Target, large ribosomal subunit protein bL17: MANPHQIYRHDAAWDRQVFRSLATSLILHGHIKTTLDRAKRLRSVVEKLITKAKKNDLAARRQILSFLYGQKTKAGIKVMPYLFNKVAPRYQERNGGYTRIVRIPSRLGDNSKMAIIELV

Starting nanobody (VHH): QVQLVESGGGVVQPGRSLRLSCAASGFLFPSVQMGWYRQAPGKQRELVASIQWLKDDTNYADSVKGRFTISRDNSKNTMYLQMNSLKPEDTAVYYCAKYRYTSEDDFELYWGQGTQVTVSS

In silico complex, binder last:
Amino acid sequence: MANPHQIYRHDAAWDRQVFRSLATSLILHGHIKTTLDRAKRLRSVVEKLITKAKKNDLAARRQILSFLYGQKTKAGIKVMPYLFNKVAPRYQERNGGYTRIVRIPSRLGDNSKMAIIELV
Amino acid sequence: QVQLVESGGGVVQPGRSLRLSCAASGFLFPSVQMGWYRQAPGKQRELVASIQWLKDDTNYADSVKGRFTISRDNSKNTMYLQMNSLKPEDTAVYYCAKYRYTSEDDFELYWGQGTQVTVSS
């Protein structure tokens, strides 16, 4: 039987990779279509990133960079300055509630529950 | 379903101005990327201007910089294109477009019906 800690690390690494990509897209484009389950999880991730970015101190930059910049993709390089210079300032007067989830028809191939998550 | 309705096209003399509007309906995402495209007879549809989900983040084709201004009112789900100093080469059908991202780099474009702009002397 696999070690529960080892299973968590494998799932956590995979999840971090997936949610890095989704968070990058949501921040850069203001919305993304994904599964409902992923949208709910992404809401927590992105709202924490925005809250942290509003502080705009060295610790916040390092933590956000570690999460978003783990792979040096074109989008990953662009998202850090966009988050701090364009997105976080938009929400300086708001505490939480930065996202909205709208359910949409299920995906035909696997009947997955789908949603749009967007920045408000 | 998603509907984009362009208006404000017409026939004008060179040097004059027009303002295009794109009213969006049938969707619930006020914070979306949008753009204006145009297609002249015999040519491929080309990007004229786009506005990111943040309205102060705009992009323009070189041929229209300084003359055209894209804007939008997210509360009205309406996008605008102010076209100044119009030239005969601006003659085209102008289309409103809406972006919807499905993954990191994949997106869909939703098109309006188009509005004709004709600039003739």

The site centred on the target's His31–Lys33 strand and the preceding His29 and Gly30. A target helix bearing Tyr82, Lys86 and Arg90 faced the binder's CDR2, while target Ile116, Glu118 and Leu119 met CDR1. Numbering is sequential along each chain and follows no antibody scheme. All structures and binding outcomes were computed, and none was measured.

The first trial made Gln33Asp in CDR1, replacing a glutamine that hydrogen-bonded to target His29. Predicted affinity fell sharply, and the binder could not be placed reliably. Aspartate is shorter and lacks the amide donor, so it may have been unable to keep that bond.

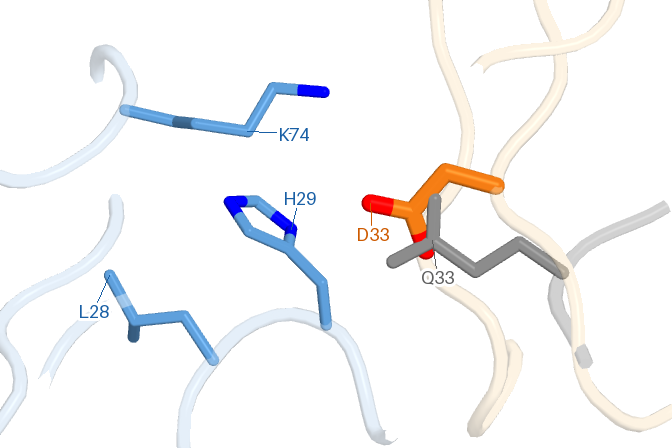
Gln33Asp, with the old side chain in gray, the new one in orange and target Leu28, His29 and Lys74 in blue. Dashes in these pictures mark polar contacts in a single prediction; the text follows the consensus of the predictions, so the two can differ.

Gln33Leu exchanged the same partner of target His29 for a hydrophobic residue. The predicted effect was strongly negative, again with no dependable pose. Since neither an acid nor a hydrocarbon served, the neutral amide probably mattered.

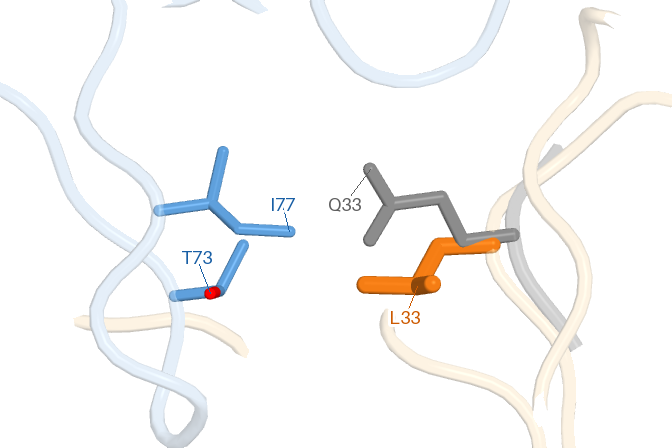
Gln33Leu, with the old binder laid onto the new pose near target Thr73 and Ile77.

Val32Tyr enlarged a CDR1 residue that rested against target His31. Predicted affinity rose substantially, and this variant became the working design. The tyrosine kept that contact and reached target Glu118, packing against it and forming a hydrogen bond. A long ring tipped with a donor likely suited this pairing of histidine and carboxylate. Elsewhere, binder Ser31 and Gln52 gained hydrogen bonds to target His31 and His29 respectively, while binder Phe29 left target Ile116 and Glu118.

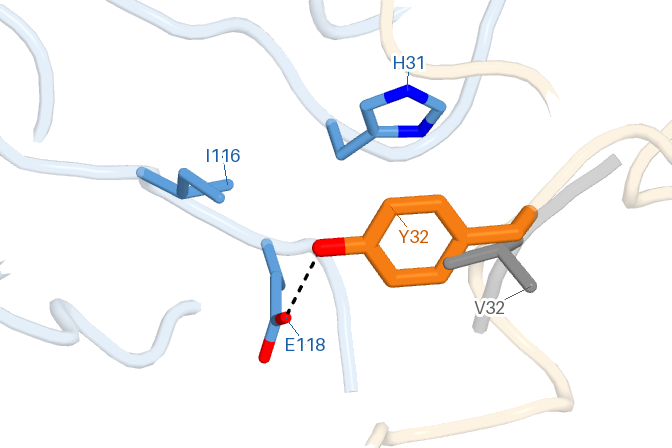
Val32Tyr beside target His31, Ile116 and Glu118.

In CDR2, Gln52Asn shortened the amide that now bonded to target His29. The predicted effect was slightly positive, and the substitution was kept. Asn52 bonded instead to target Tyr82 and the backbone of target Leu28, partners that perhaps suited its shorter reach.

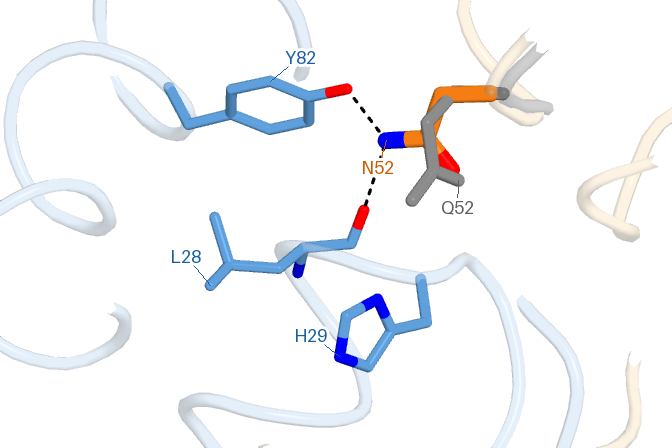
Gln52Asn with target Leu28, His29 and Tyr82.

The next trial combined Trp53Ala and Tyr99His. The CDR2 tryptophan lay against target His29, Gly30, Val87, Arg90 and Leu119 and bonded to the target backbone at Ile27 and Leu28, while Tyr99 in CDR3 made a backbone hydrogen bond to target His31. Predicted affinity dropped steeply, and no reliable pose emerged. Removing so well-embedded a ring was a plausible cause, although neither substitution was tried alone.

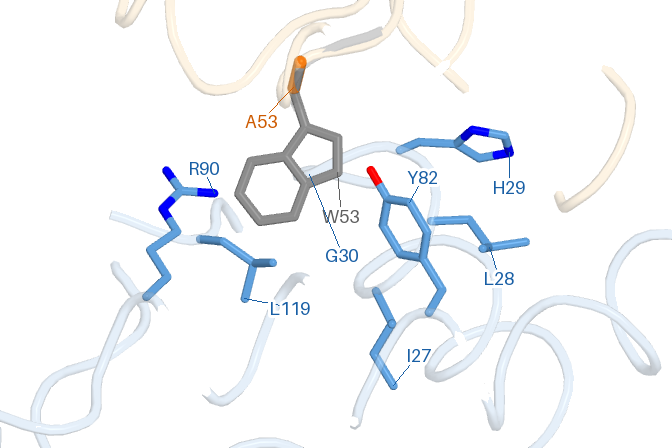
Trp53Ala among target Ile27, Leu28, His29, Gly30, Tyr82, Arg90 and Leu119.

Leu28Ser replaced a CDR1 leucine that touched target Arg100, Glu118 and Val120. Predicted affinity hardly moved, and the leucine stayed. The serine hydrogen-bonded to target Arg100, which may have offset the lost packing.

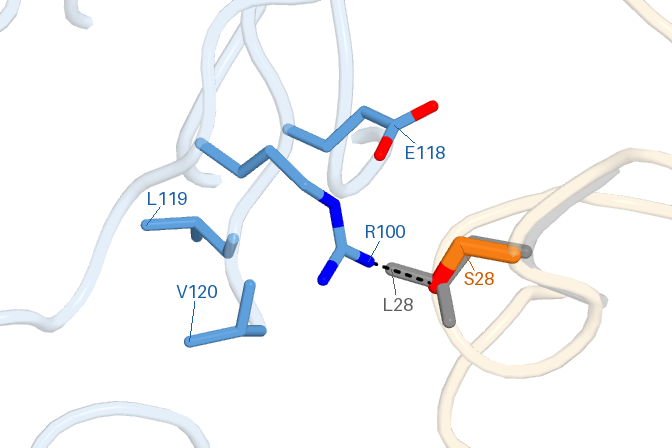
Binder Leu28Ser near target Arg100, Glu118, Leu119 and Val120.

Tyr99Lys and Thr102Ile were made together in CDR3, where the backbone of Tyr99 bonded to target His31 and Thr102 leaned on target Lys33. The predicted effect was negative. Both contacts survived, and only the packing of binder Leu28 against target Val120 was lost, so the contacts offered little explanation.

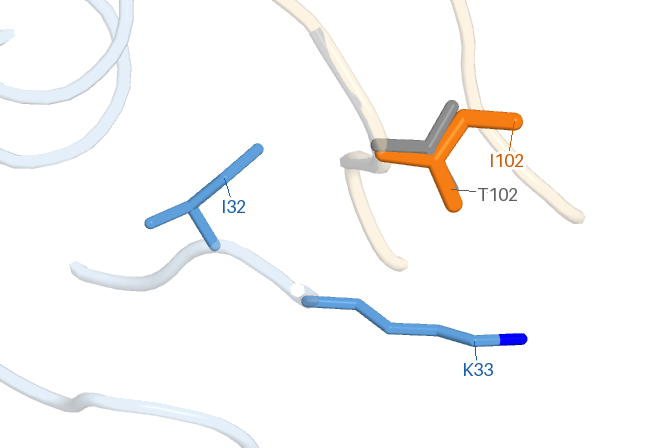
Thr102Ile beside target Ile32 and Lys33.

Leu54Glu put an acid where a CDR2 leucine lay across target Tyr82, Lys86 and Arg90. Predicted affinity fell. The glutamate still touched the first two and formed a salt bridge with the arginine, while binder Asp57 lost its bond to target Tyr82. The salt bridge probably did not repay the cost of drawing a charge out of water onto the nonpolar parts of these side chains.

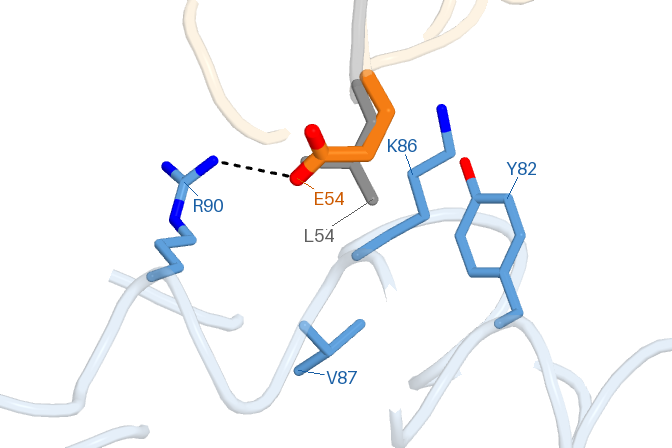
Leu54Glu against target Tyr82, Lys86, Val87 and Arg90.

Tyr99Lys was then tried alone, at a position whose link to target His31 ran through its backbone. This too lowered predicted affinity, so the lysine could have accounted for the earlier pair's decline. The backbone bond persisted, and contacts shifted around binder Trp53, Asp56, Asp57 and Glu104 without revealing a clear cause. The tyrosine may have supported the shape of the binder's own loops.

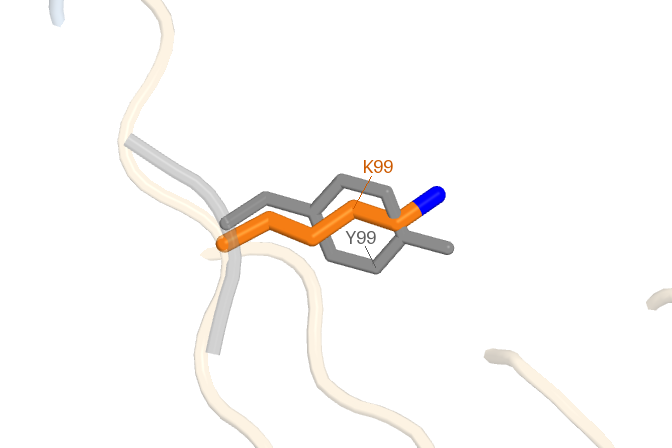
Tyr99Lys, with no target residue close enough to be drawn.

Glu104Asp shortened a CDR3 acid that hydrogen-bonded to target Ser21, Gln71 and Thr73, touched target Thr24 and Ala75, and made backbone bonds to target Ser25 and His29. The result was a negative predicted effect. Aspartate held only target Ser25, through backbone and side chain, and target Ala75. It may have carried its charge into the interface without reaching the partners that had accommodated the glutamate.

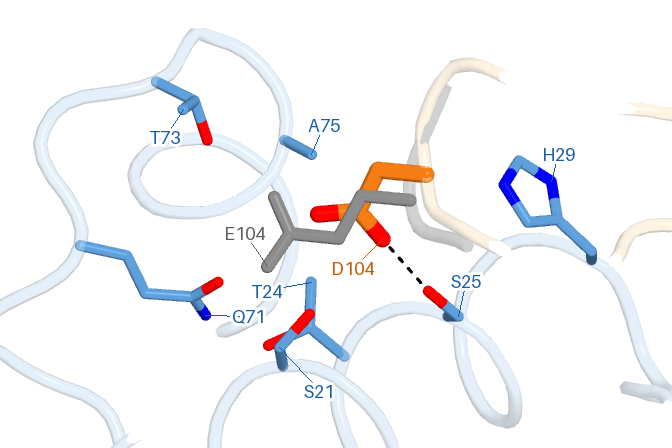
Glu104Asp with target Ser21, Ser25, His29, Gln71, Thr73 and Ala75.

Another trial paired Glu104Ser, at that same polar network, with Tyr101Phe, at a CDR3 residue that packed against target His29 and used its backbone to bond to target His31 and Lys33. Predicted affinity rose slightly, and both substitutions entered the working design. Phe101 preserved the tyrosine's contacts, suggesting that the hydroxyl was dispensable, while Ser104 kept just the backbone bonds to target Ser25 and His29. A small neutral residue may have been easier to accommodate than a short acid, but the gain could not be assigned to either substitution.

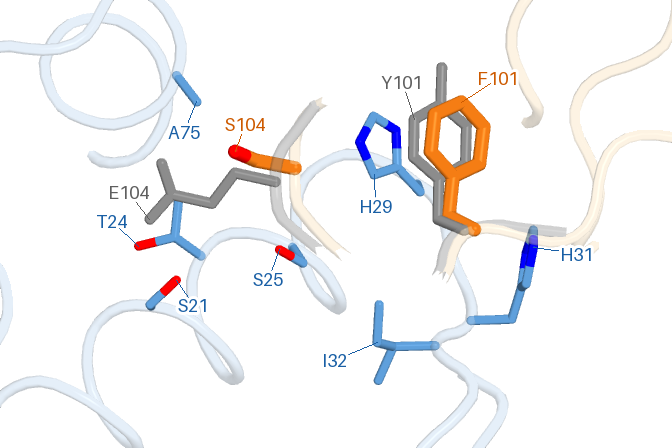
Glu104Ser and Tyr101Phe near target Ser21, Ser25, His29, His31 and Ile32.

Arg100Met and Ser103Tyr were combined in CDR3. Binder Arg100 packed against target Ile116 and Lys33, close to the lysine's like charge, and binder Ser103 only grazed target Ser25, His29 and Ile32. The predicted effect was neutral, and neither was kept. Methionine retained the packing without the charge, and tyrosine reached target Ser21 and Leu22. Losses elsewhere, including a salt bridge from binder Asp57 to target Lys78, may have cancelled any benefit.

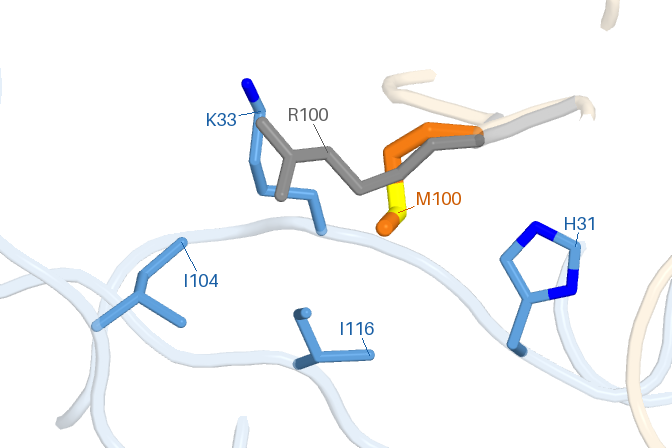
Binder Arg100Met with target His31, Lys33, Ile104 and Ile116.

Ser31His enlarged a CDR1 serine that bonded to the backbone of target Leu119 and, through its own backbone, to target His31. A large fall in predicted affinity followed. The new histidine kept both bonds, added one to target Arg90 and touched target Leu119 and Val120. However, binder Leu28, Leu54 and Asp56 lost contacts with target Val120, Arg90 and Tyr82 respectively, which suggested that the ring crowded its neighbours.

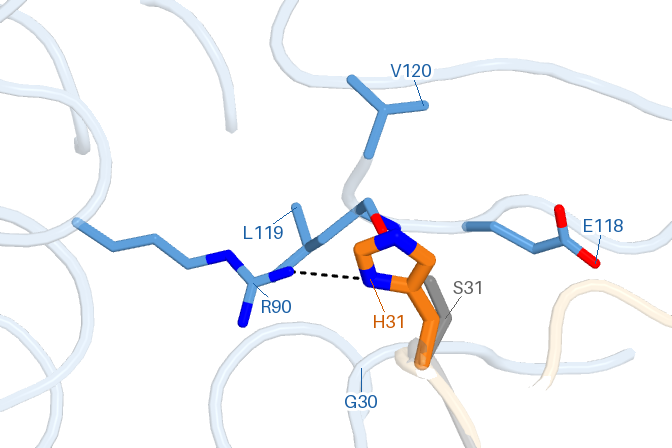
Binder Ser31His among target Gly30, Arg90, Glu118, Leu119 and Val120.

Thr102Ile and Glu108Trp altered the CDR3 residues that met target Lys33 through packing and a salt bridge, respectively. The predicted effect was strongly negative. The isoleucine only brushed target Ile32 and Lys33, and the tryptophan found no lasting partner. Loss of the salt bridge was the likelier cause, since Thr102Ile had added no evident penalty to Tyr99Lys, but Glu108Trp was not isolated.

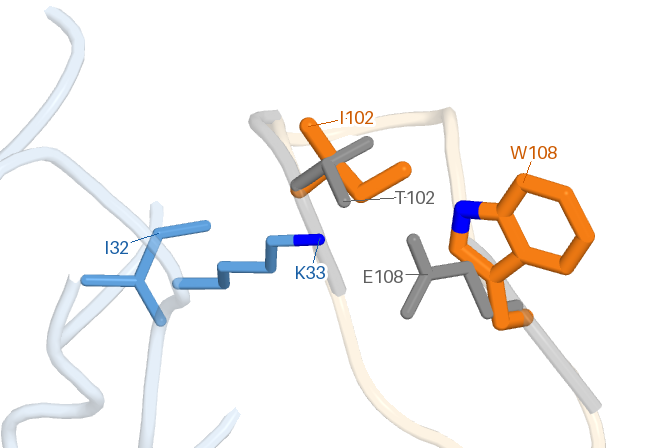
Thr102Ile and Glu108Trp with target Ile32 and Lys33.

Thr102Met lengthened the CDR3 side chain resting on target Lys33. Predicted affinity was essentially unchanged, and the threonine remained. Methionine packed against the same lysine, so this contact apparently did not need a hydroxyl.

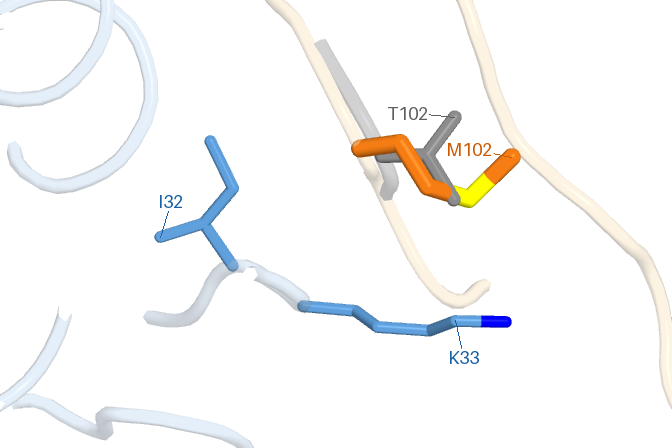
Thr102Met beside target Ile32 and Lys33.

The best design carried Val32Tyr, Gln52Asn, Tyr101Phe and Glu104Ser. Its interface was modelled with confidence, and its predicted affinity was far above that of the start, with Val32Tyr providing the largest step.

Final sequence: QVQLVESGGGVVQPGRSLRLSCAASGFLFPSYQMGWYRQAPGKQRELVASINWLKDDTNYADSVKGRFTISRDNSKNTMYLQMNSLKPEDTAVYYCAKYRFTSSDDFELYWGQGTQVTVSS

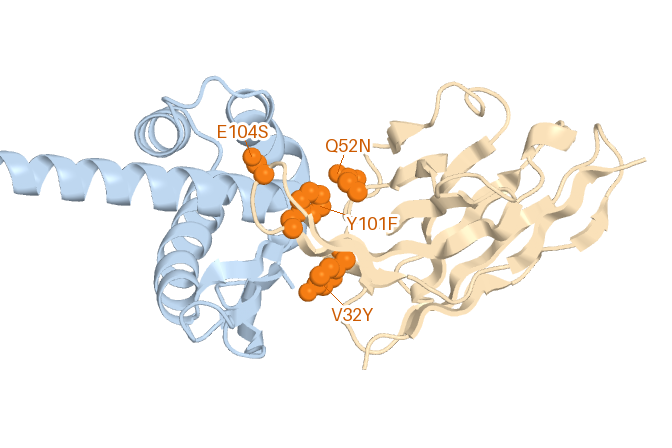
The final complex, with the target in pale blue, the binder in pale orange and the side chains that differ from the start as orange spheres.

In CDR1, the predictions favored a tyrosine at binder position 32 to span target His31 and Glu118, flanked by a small serine at 31 and glutamine at 33, although that glutamine was not among the final contacts. In CDR2, they favored a short amide at 52 for target Tyr82, tryptophan at 53 against target His29, Gly30, Val87 and Leu119, and a nonpolar leucine at 54 across the target helix. In CDR3, the preferred arrangement had tyrosine at 99, an aromatic residue at 101 with its backbone paired to the target strand, and an acid at 108 facing target Lys33. Serine was acceptable at 104 alongside Phe101, and binder positions 28, 100, 102 and 103 showed some tolerance.

The predictions argued against histidine's bulk at binder position 31, aspartate or leucine at 33, an acid at 54, lysine at 99 and aspartate at 104. On the weaker evidence of paired substitutions, they also argued against giving up binder Trp53 or Glu108.